Mutating a nanobody against a bacterial DUF2249 domain-containing protein

The target was a bacterial DUF2249 domain-containing protein: MILDNRGLEPPQPMMRTLAALETLKDGETLTIINDRRPMFLYEQLDELGYSYETAERNDGSFQITITKG

The starting binder was this nanobody, numbered sequentially along its chain: EVQLVESGGGLVQPGGSLRLSCAASGFSISTSVMSWVRQAPGKGLEWIGRILLLGHTKYNPSLKSLVTISRDNSKNTLYLQMNSLRAEDTATYYCAKHDLYYDDPSIDIAAIEYWGQGTTVTVSS

This is the structural model for those sequences.
Amino acid sequence: MILDNRGLEPPQPMMRTLAALETLKDGETLTIINDRRPMFLYEQLDELGYSYETAERNDGSFQITITKG
Amino acid sequence: EVQLVESGGGLVQPGGSLRLSCAASGFSISTSVMSWVRQAPGKGLEWIGRILLLGHTKYNPSLKSLVTISRDNSKNTLYLQMNSLRAEDTATYYCAKHDLYYDDPSIDIAAIEYWGQGTTVTVSS
Repeated sequence: MILDNRGLEPPQPMMRTLAALETLKDGETLTIINDRRPMFLYEQLDELGYSYETAERNDGSFQITITKG
Repeated sequence: EVQLVESGGGLVQPGGSLRLSCAASGFSISTSVMSWVRQAPGKGLEWIGRILLLGHTKYNPSLKSLVTISRDNSKNTLYLQMNSLRAEDTATYYCAKHDLYYDDPSIDIAAIEYWGQGTTVTVSS
């Protein structure tokens, strides 16, 4: 599942991401594309027990791959 | 217009308890990351803790046993419960809203975009 948050203002990227995570099944991934590193999302993912990896894209945006379980 | 108004400060005896309130307007605290910060007279700013968007809390380890952060989303209000107060807890206490655009790996008080005016707590006999 891919969610493109580019061009959106807070809190929309975080709200959309958290809503998508609610539908995620064990072993599935959610990939988001954000304009900036979502530092407060990382704190929230840590509390929920998700793993994530961040890569910077060529256009300067960030791709975060989030995995449940 | 974003506003944060703290209340509940005052004089309290050592060993006492106090609950501070922060009434927010111009945004919803239910979709925000909020902190409490304090400044003792003549000292620097000290981060107390924050509440994450889903309601999880994180605390300054040196204060963790003394404080509890909570919120009431229906009243758009953030709370700080303080227990076993000591003279060293005398300070101005600030409610703060974090900037969700913040992307520096070091999350601290620099990540705050709006501050309240503060409420003063004095712990004295």

All structures and binding outcomes described here were computed predictions, not measurements.

Trial 1. The starting binder, the first working design, received T31D, K58R and D103F. T31 had touched target P11 and M15, K58 target E43, and D103 target R36 and R37. With these mutations, the binder was predicted to bind worse. It could not be placed reliably, leaving the cause unclear.

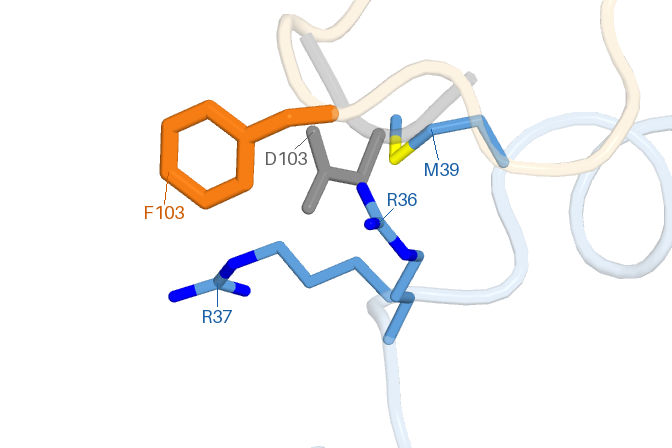
D103F near target R36, R37 and M39, with the old side chain gray, the new one orange and target residues blue. Only one of the repeated predictions is pictured each time, with dashes for its possible hydrogen bonds; some don't hold up in repeat predictions, and the text doesn't count them.

Trial 2. L54S was paired with A111I. L54, in CDR2, had rested against target L18, Q44 and L48, and A111, in CDR3, against target F40. Predicted binding went down. S54 only hydrogen-bonded to target Q44, I111 made no lasting contact, and binder Y102 replaced I107 against target M39 and F40. Serine was probably too small and polar to cover the target's leucines, although A111I may have contributed.

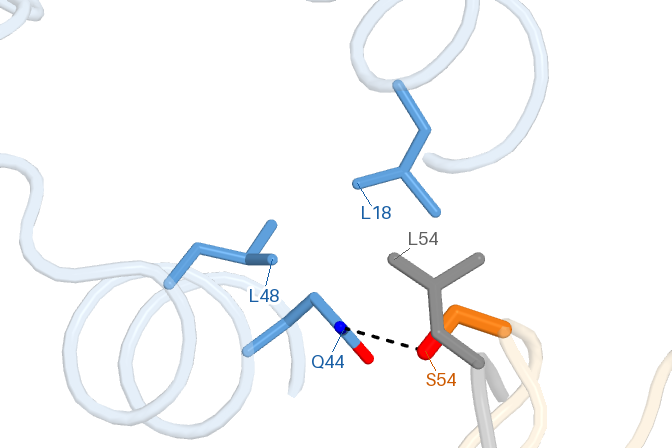
L54S beside target L18, Q44 and L48.

Trial 3. I29V and S30E changed CDR1 residues without stable target contacts, while Y101R replaced a tyrosine lying against target E9, P10 and R36. Modelled recognition was about equal to that of the working design, which was retained. R101 still touched target P10 and R36 but not E9, and V29 and E30 remained unengaged. A new salt bridge from binder K58 to target E43 may have offset the lost contact.

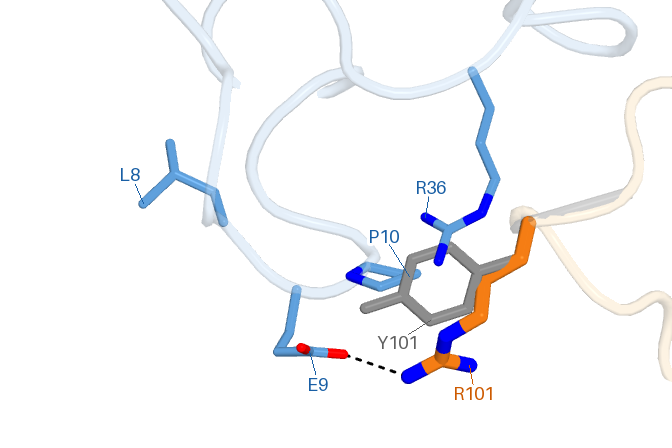
Y101R beside target L8, E9, P10 and R36.

Trial 4. K58H and H98V altered residues touching target E43 and F40, respectively. In sum, the prediction was a roughly neutral change, and neither was kept. H58 hydrogen-bonded to target E43 and E47, and V98 still met target F40. Extra hydrogen bonds may add little where the polar groups must first shed water.

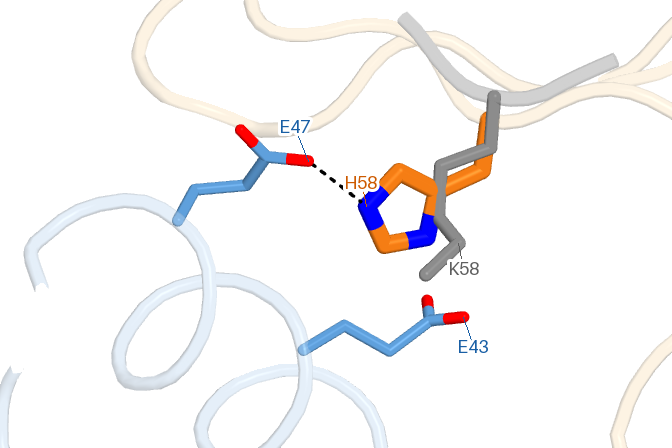
K58H beside target E43 and E47.

Trial 5. CDR3 received H98L, Y102I and P105Q. H98 had contacted target F40, Y102 had grazed target R37, M39 and F40, and P105 had grazed the first two. The resulting binder was expected to bind worse. No dependable complex emerged to explain why.

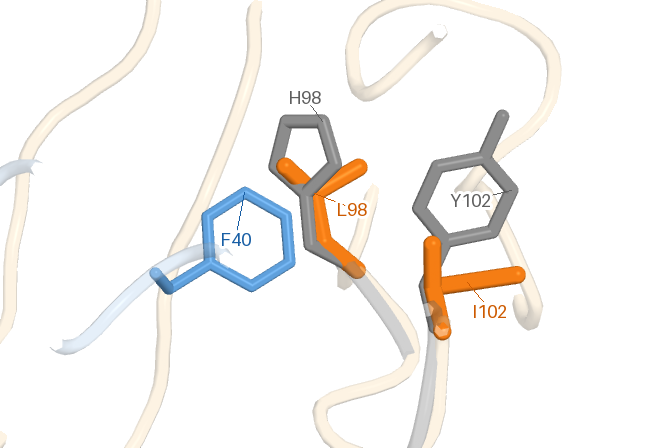
Y102I and H98L with target F40.

Trial 6. L52V shortened a side chain lying against target E43 and Q44, and D99G removed one that brushed target F40. Computed binding fell sharply, and the binder's placement was uncertain. Shorter reach at 52 or a looser CDR3 could have been responsible.

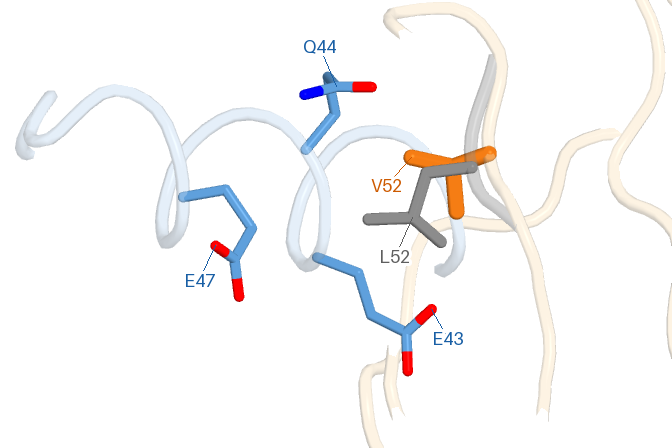
L52V, overlaid on the earlier design's pose, with target E43, Q44 and E47.

Trial 7. Y101R returned, this time with D104K. Y101 had lain against target E9, P10 and R36, while D104 had skimmed target M39. Predicted recognition improved, and this variant became the working design. R101 formed a salt bridge with target E9 and kept the other contacts, despite approaching the target's likewise positive R36. K104 remained peripheral. The bridge may have helped, but Y101R had also been in the neutral trial 3, so arginine alone could not be credited.

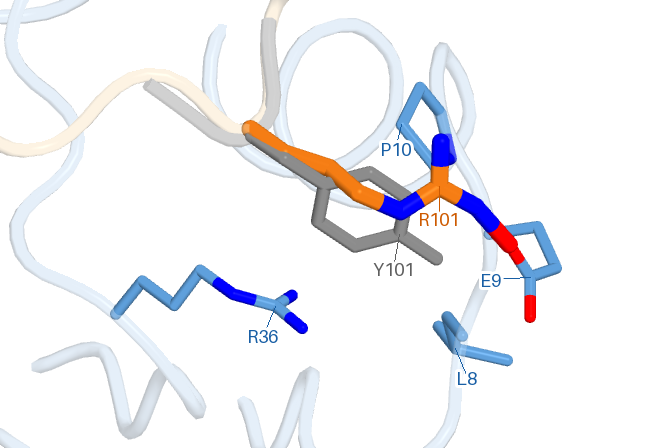
Y101R among target L8, E9, P10 and R36.

Trial 8. L54Y, D99M and D103Y introduced larger side chains. L54 had contacted target L18, Q44 and L48, D99 had brushed target F40, and D103 had met target R36 and R37. The computed result was a large setback. The binder sat differently, with none of the new residues holding a target contact. The original arrangement possibly lacked room for the added bulk.

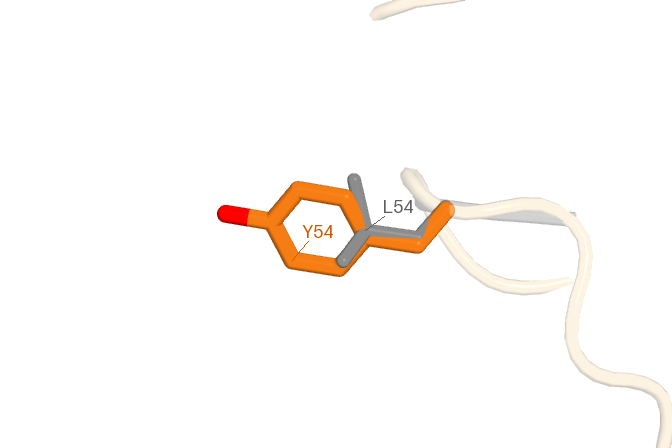
L54Y, with the old binder overlaid on the variant's pose and no target residue near enough to draw.

Trial 9. R50N came with D99S and A111V. R50 had formed a salt bridge with target E43, while A111 and, marginally, D99 had touched target F40. With these in place, the binder was predicted to bind far worse. Its contacts could not be assigned, but short, neutral asparagine cannot form that bridge, which was one plausible cause.

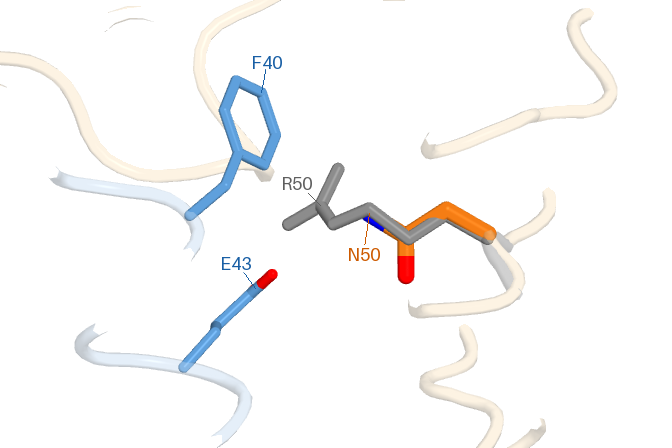
R50N, overlaid on the earlier design's pose, with target F40 and E43.

Trial 10. V33L, R50S and L100I were combined. V33 had touched target F40, R50 had paired with target E43, and L100 had nestled against target P10, P11 and F40. Modelled binding dropped steeply, with no trustworthy placement. Losing the arginine again was a possible reason, as was reshaping the nonpolar surface around target F40.

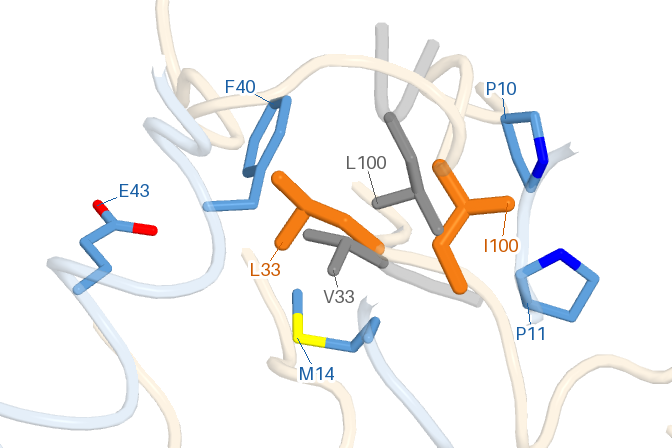
L100I and V33L, overlaid on the earlier design's pose, with target P10, P11, M14, F40 and E43.

Trial 11. The mutations were L53F, T57V and D103S. L53 had touched target M14 and M15, T57 had no stable partner, and D103 had met target R36 and R37. Recognition was predicted to improve, and all three entered the working design. F53 spread across target P11, M14, M15 and L18 and made a backbone hydrogen bond with target Q44, while contacts at binder positions 57 and 103 were unchanged. The ring probably covered this hydrophobic patch more fully, though it was not tested alone.

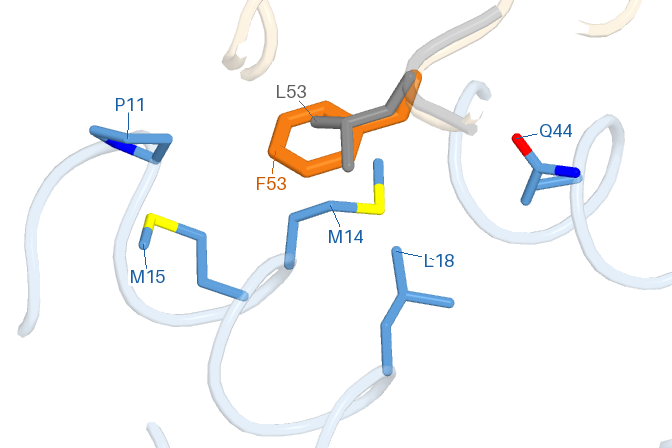
L53F beside target P11, M14, M15, L18 and Q44.

Trial 12. T31I, L100V and R101D followed. T31 had touched target P11 and M15, L100 had contacted target P10, P11 and F40, and R101 had bridged to target E9. Overall, the prediction was a major setback. I31 kept its contacts and D101 formed a salt bridge with target R36 instead, but V100 only grazed target M14 and F40. The lost hydrophobic packing plausibly outweighed anything the new charge pair offered.

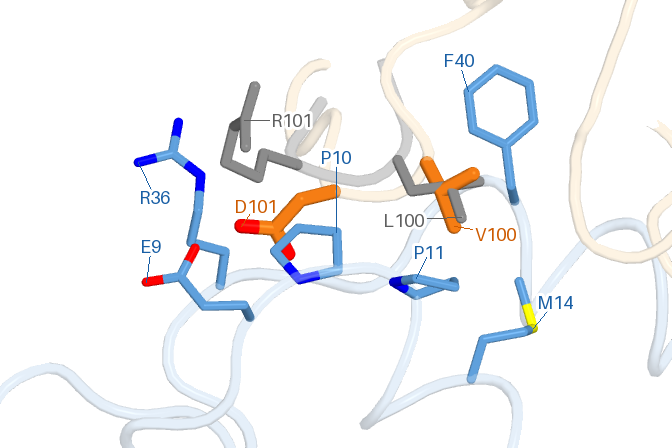
R101D and L100V with target E9, P10, P11, M14, R36 and F40.

Trial 13. R50Y, F53Y and R101Y each introduced tyrosine. The arginines had paired with target E43 and E9, and F53 had covered the patch around target M14. This binder was expected to bind much worse. No reliable arrangement was found, so removing the charges and adding a hydroxyl at a nonpolar patch were only tentative explanations.

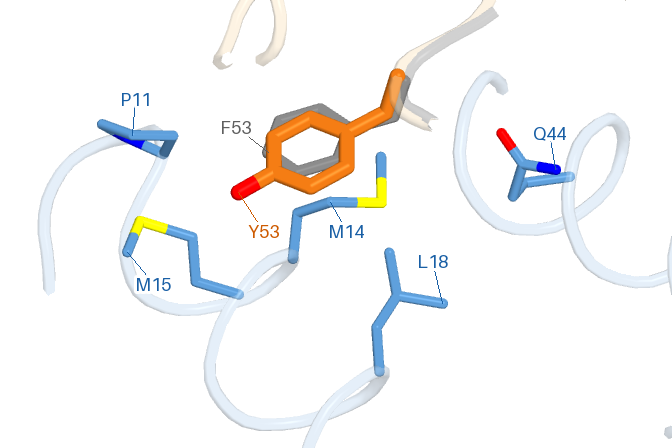
F53Y beside target P11, M14, M15, L18 and Q44.

Trial 14. F53L was combined with K104G and A111G. F53 had spanned target P11, M14, M15 and L18, K104 had skimmed target M39, and A111 had touched target F40. Predicted binding declined. L53 reached only target M14, G104 stayed peripheral, and G111 lost target F40 as binder Y102 gained it. This supported the inference that the patch suited phenylalanine better than leucine.

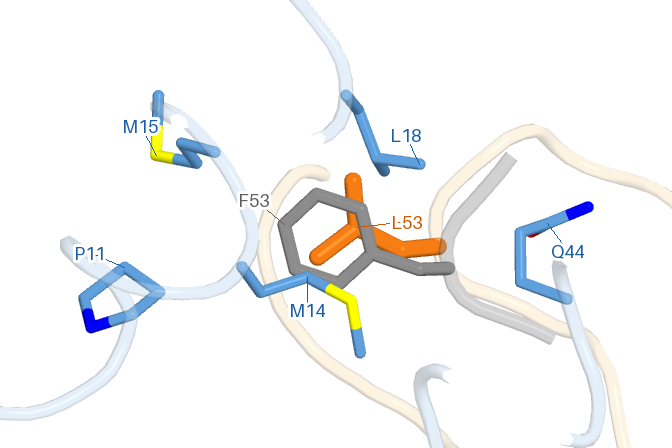
F53L beside target P11, M14, M15, L18 and Q44.

Trial 15. L54R came with R101Y and A111S. L54 had lain against target L18, Q44 and L48, R101 had paired with target E9, and A111 had met target F40. Modelled recognition was far poorer than in the working design. R54 kept target L18 and bridged to E22, but left Q44 and L48. Y101 hydrogen-bonded to target E9, and S111 scarcely reached target F40. The new salt bridge apparently could not replace leucine's fit, although the other mutations may have mattered.

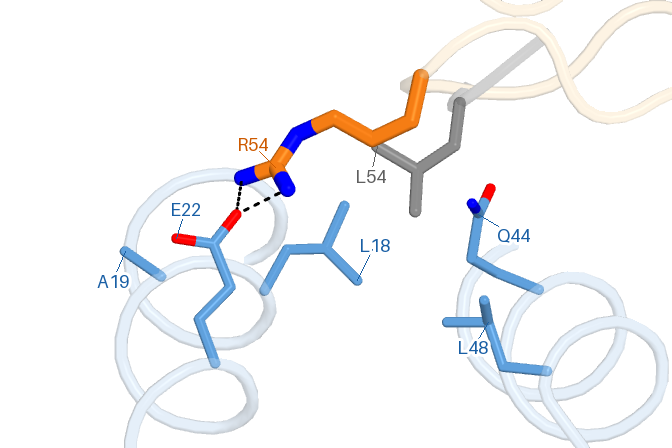
L54R beside target L18, A19, E22, Q44 and L48.

Trial 16. L54V, H56N and H98L were made together. L54 had contacted target L18, Q44 and L48, H56 target Q44 and E47, and H98 target F40. The computed outcome was a large setback. N56 and L98 preserved their contacts, whereas V54 retained only target Q44. Valine was probably too short to reach the target's leucines.

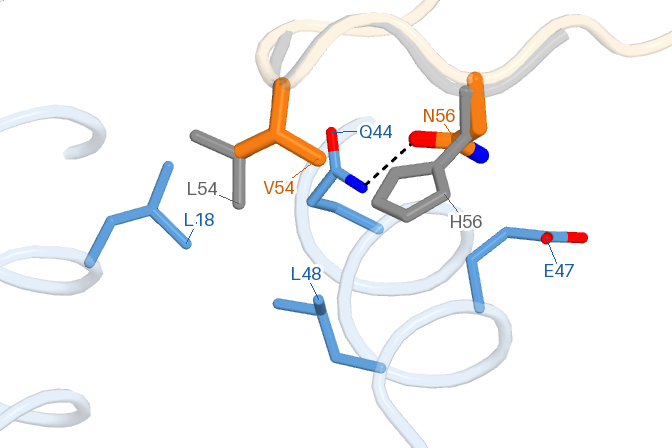
L54V and H56N with target L18, Q44, E47 and L48.

Trial 17. I109L, A110G and A111G changed a CDR3 stretch in which only A111 had a stable partner, target F40. With these mutations, the binder was predicted to bind better and became the working design. L109 and G111 held no contact, and G110 brushed target F40. Binder Y102 shifted from target M39 to F40, and binder K58 lost a salt bridge with target E43. These contacts did not explain the gain, since Y102 had also met target F40 in poorer variants.

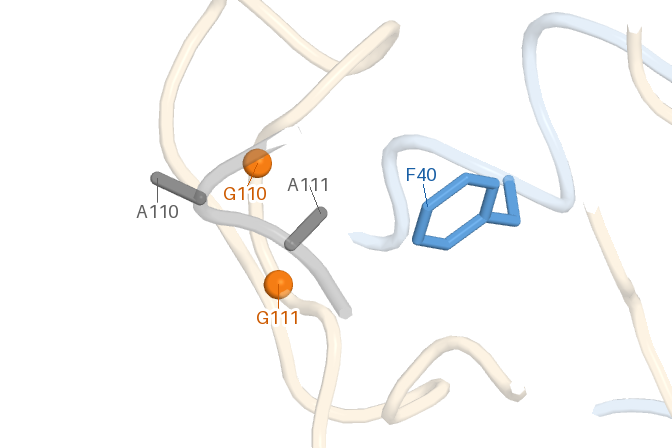
A111G and A110G with target F40.

The best design carried L53F, T57V, Y101R, D103S, D104K, I109L, A110G and A111G, from trials 7, 11 and 17. It had a confidently modelled interface and was predicted to bind far better than the start.

Its sequence was: EVQLVESGGGLVQPGGSLRLSCAASGFSISTSVMSWVRQAPGKGLEWIGRILFLGHVKYNPSLKSLVTISRDNSKNTLYLQMNSLRAEDTATYYCAKHDLRYSKPSIDLGGIEYWGQGTTVTVSS

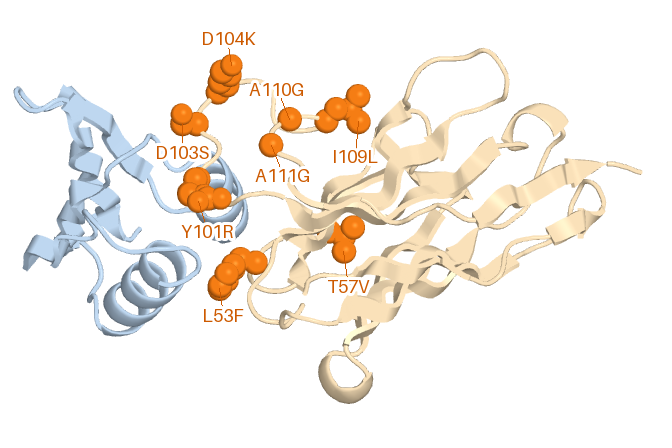
The final complex, with the target pale blue, the binder pale orange and side chains that differ from the start as orange spheres.

The predictions favored hydrophobic coverage of this target. In CDR2, that meant phenylalanine at 53 over target P11, M14, M15 and L18, and leucine at 54 against target L18 and L48. In CDR3, it meant leucine at 100 against target P10, P11 and F40, with binder V33, H98, Y102 and I107 also surrounding that phenylalanine. Polar support came from binder R50 pairing with target E43 and binder H56 hydrogen-bonding to target Q44, with binder L52 resting against both target residues. Arginine at 101 was accommodated, though its bridge to target E9 was absent from the final complex, and glycines at 110 and 111 were tolerated together.

Because mutations always came in groups, preferences at single positions remained inferences. The predictions argued against replacing binder R50, shortening or reshaping L100, or making L54 smaller, aromatic or charged, and against giving up hydrophobic packing in exchange for a new salt bridge.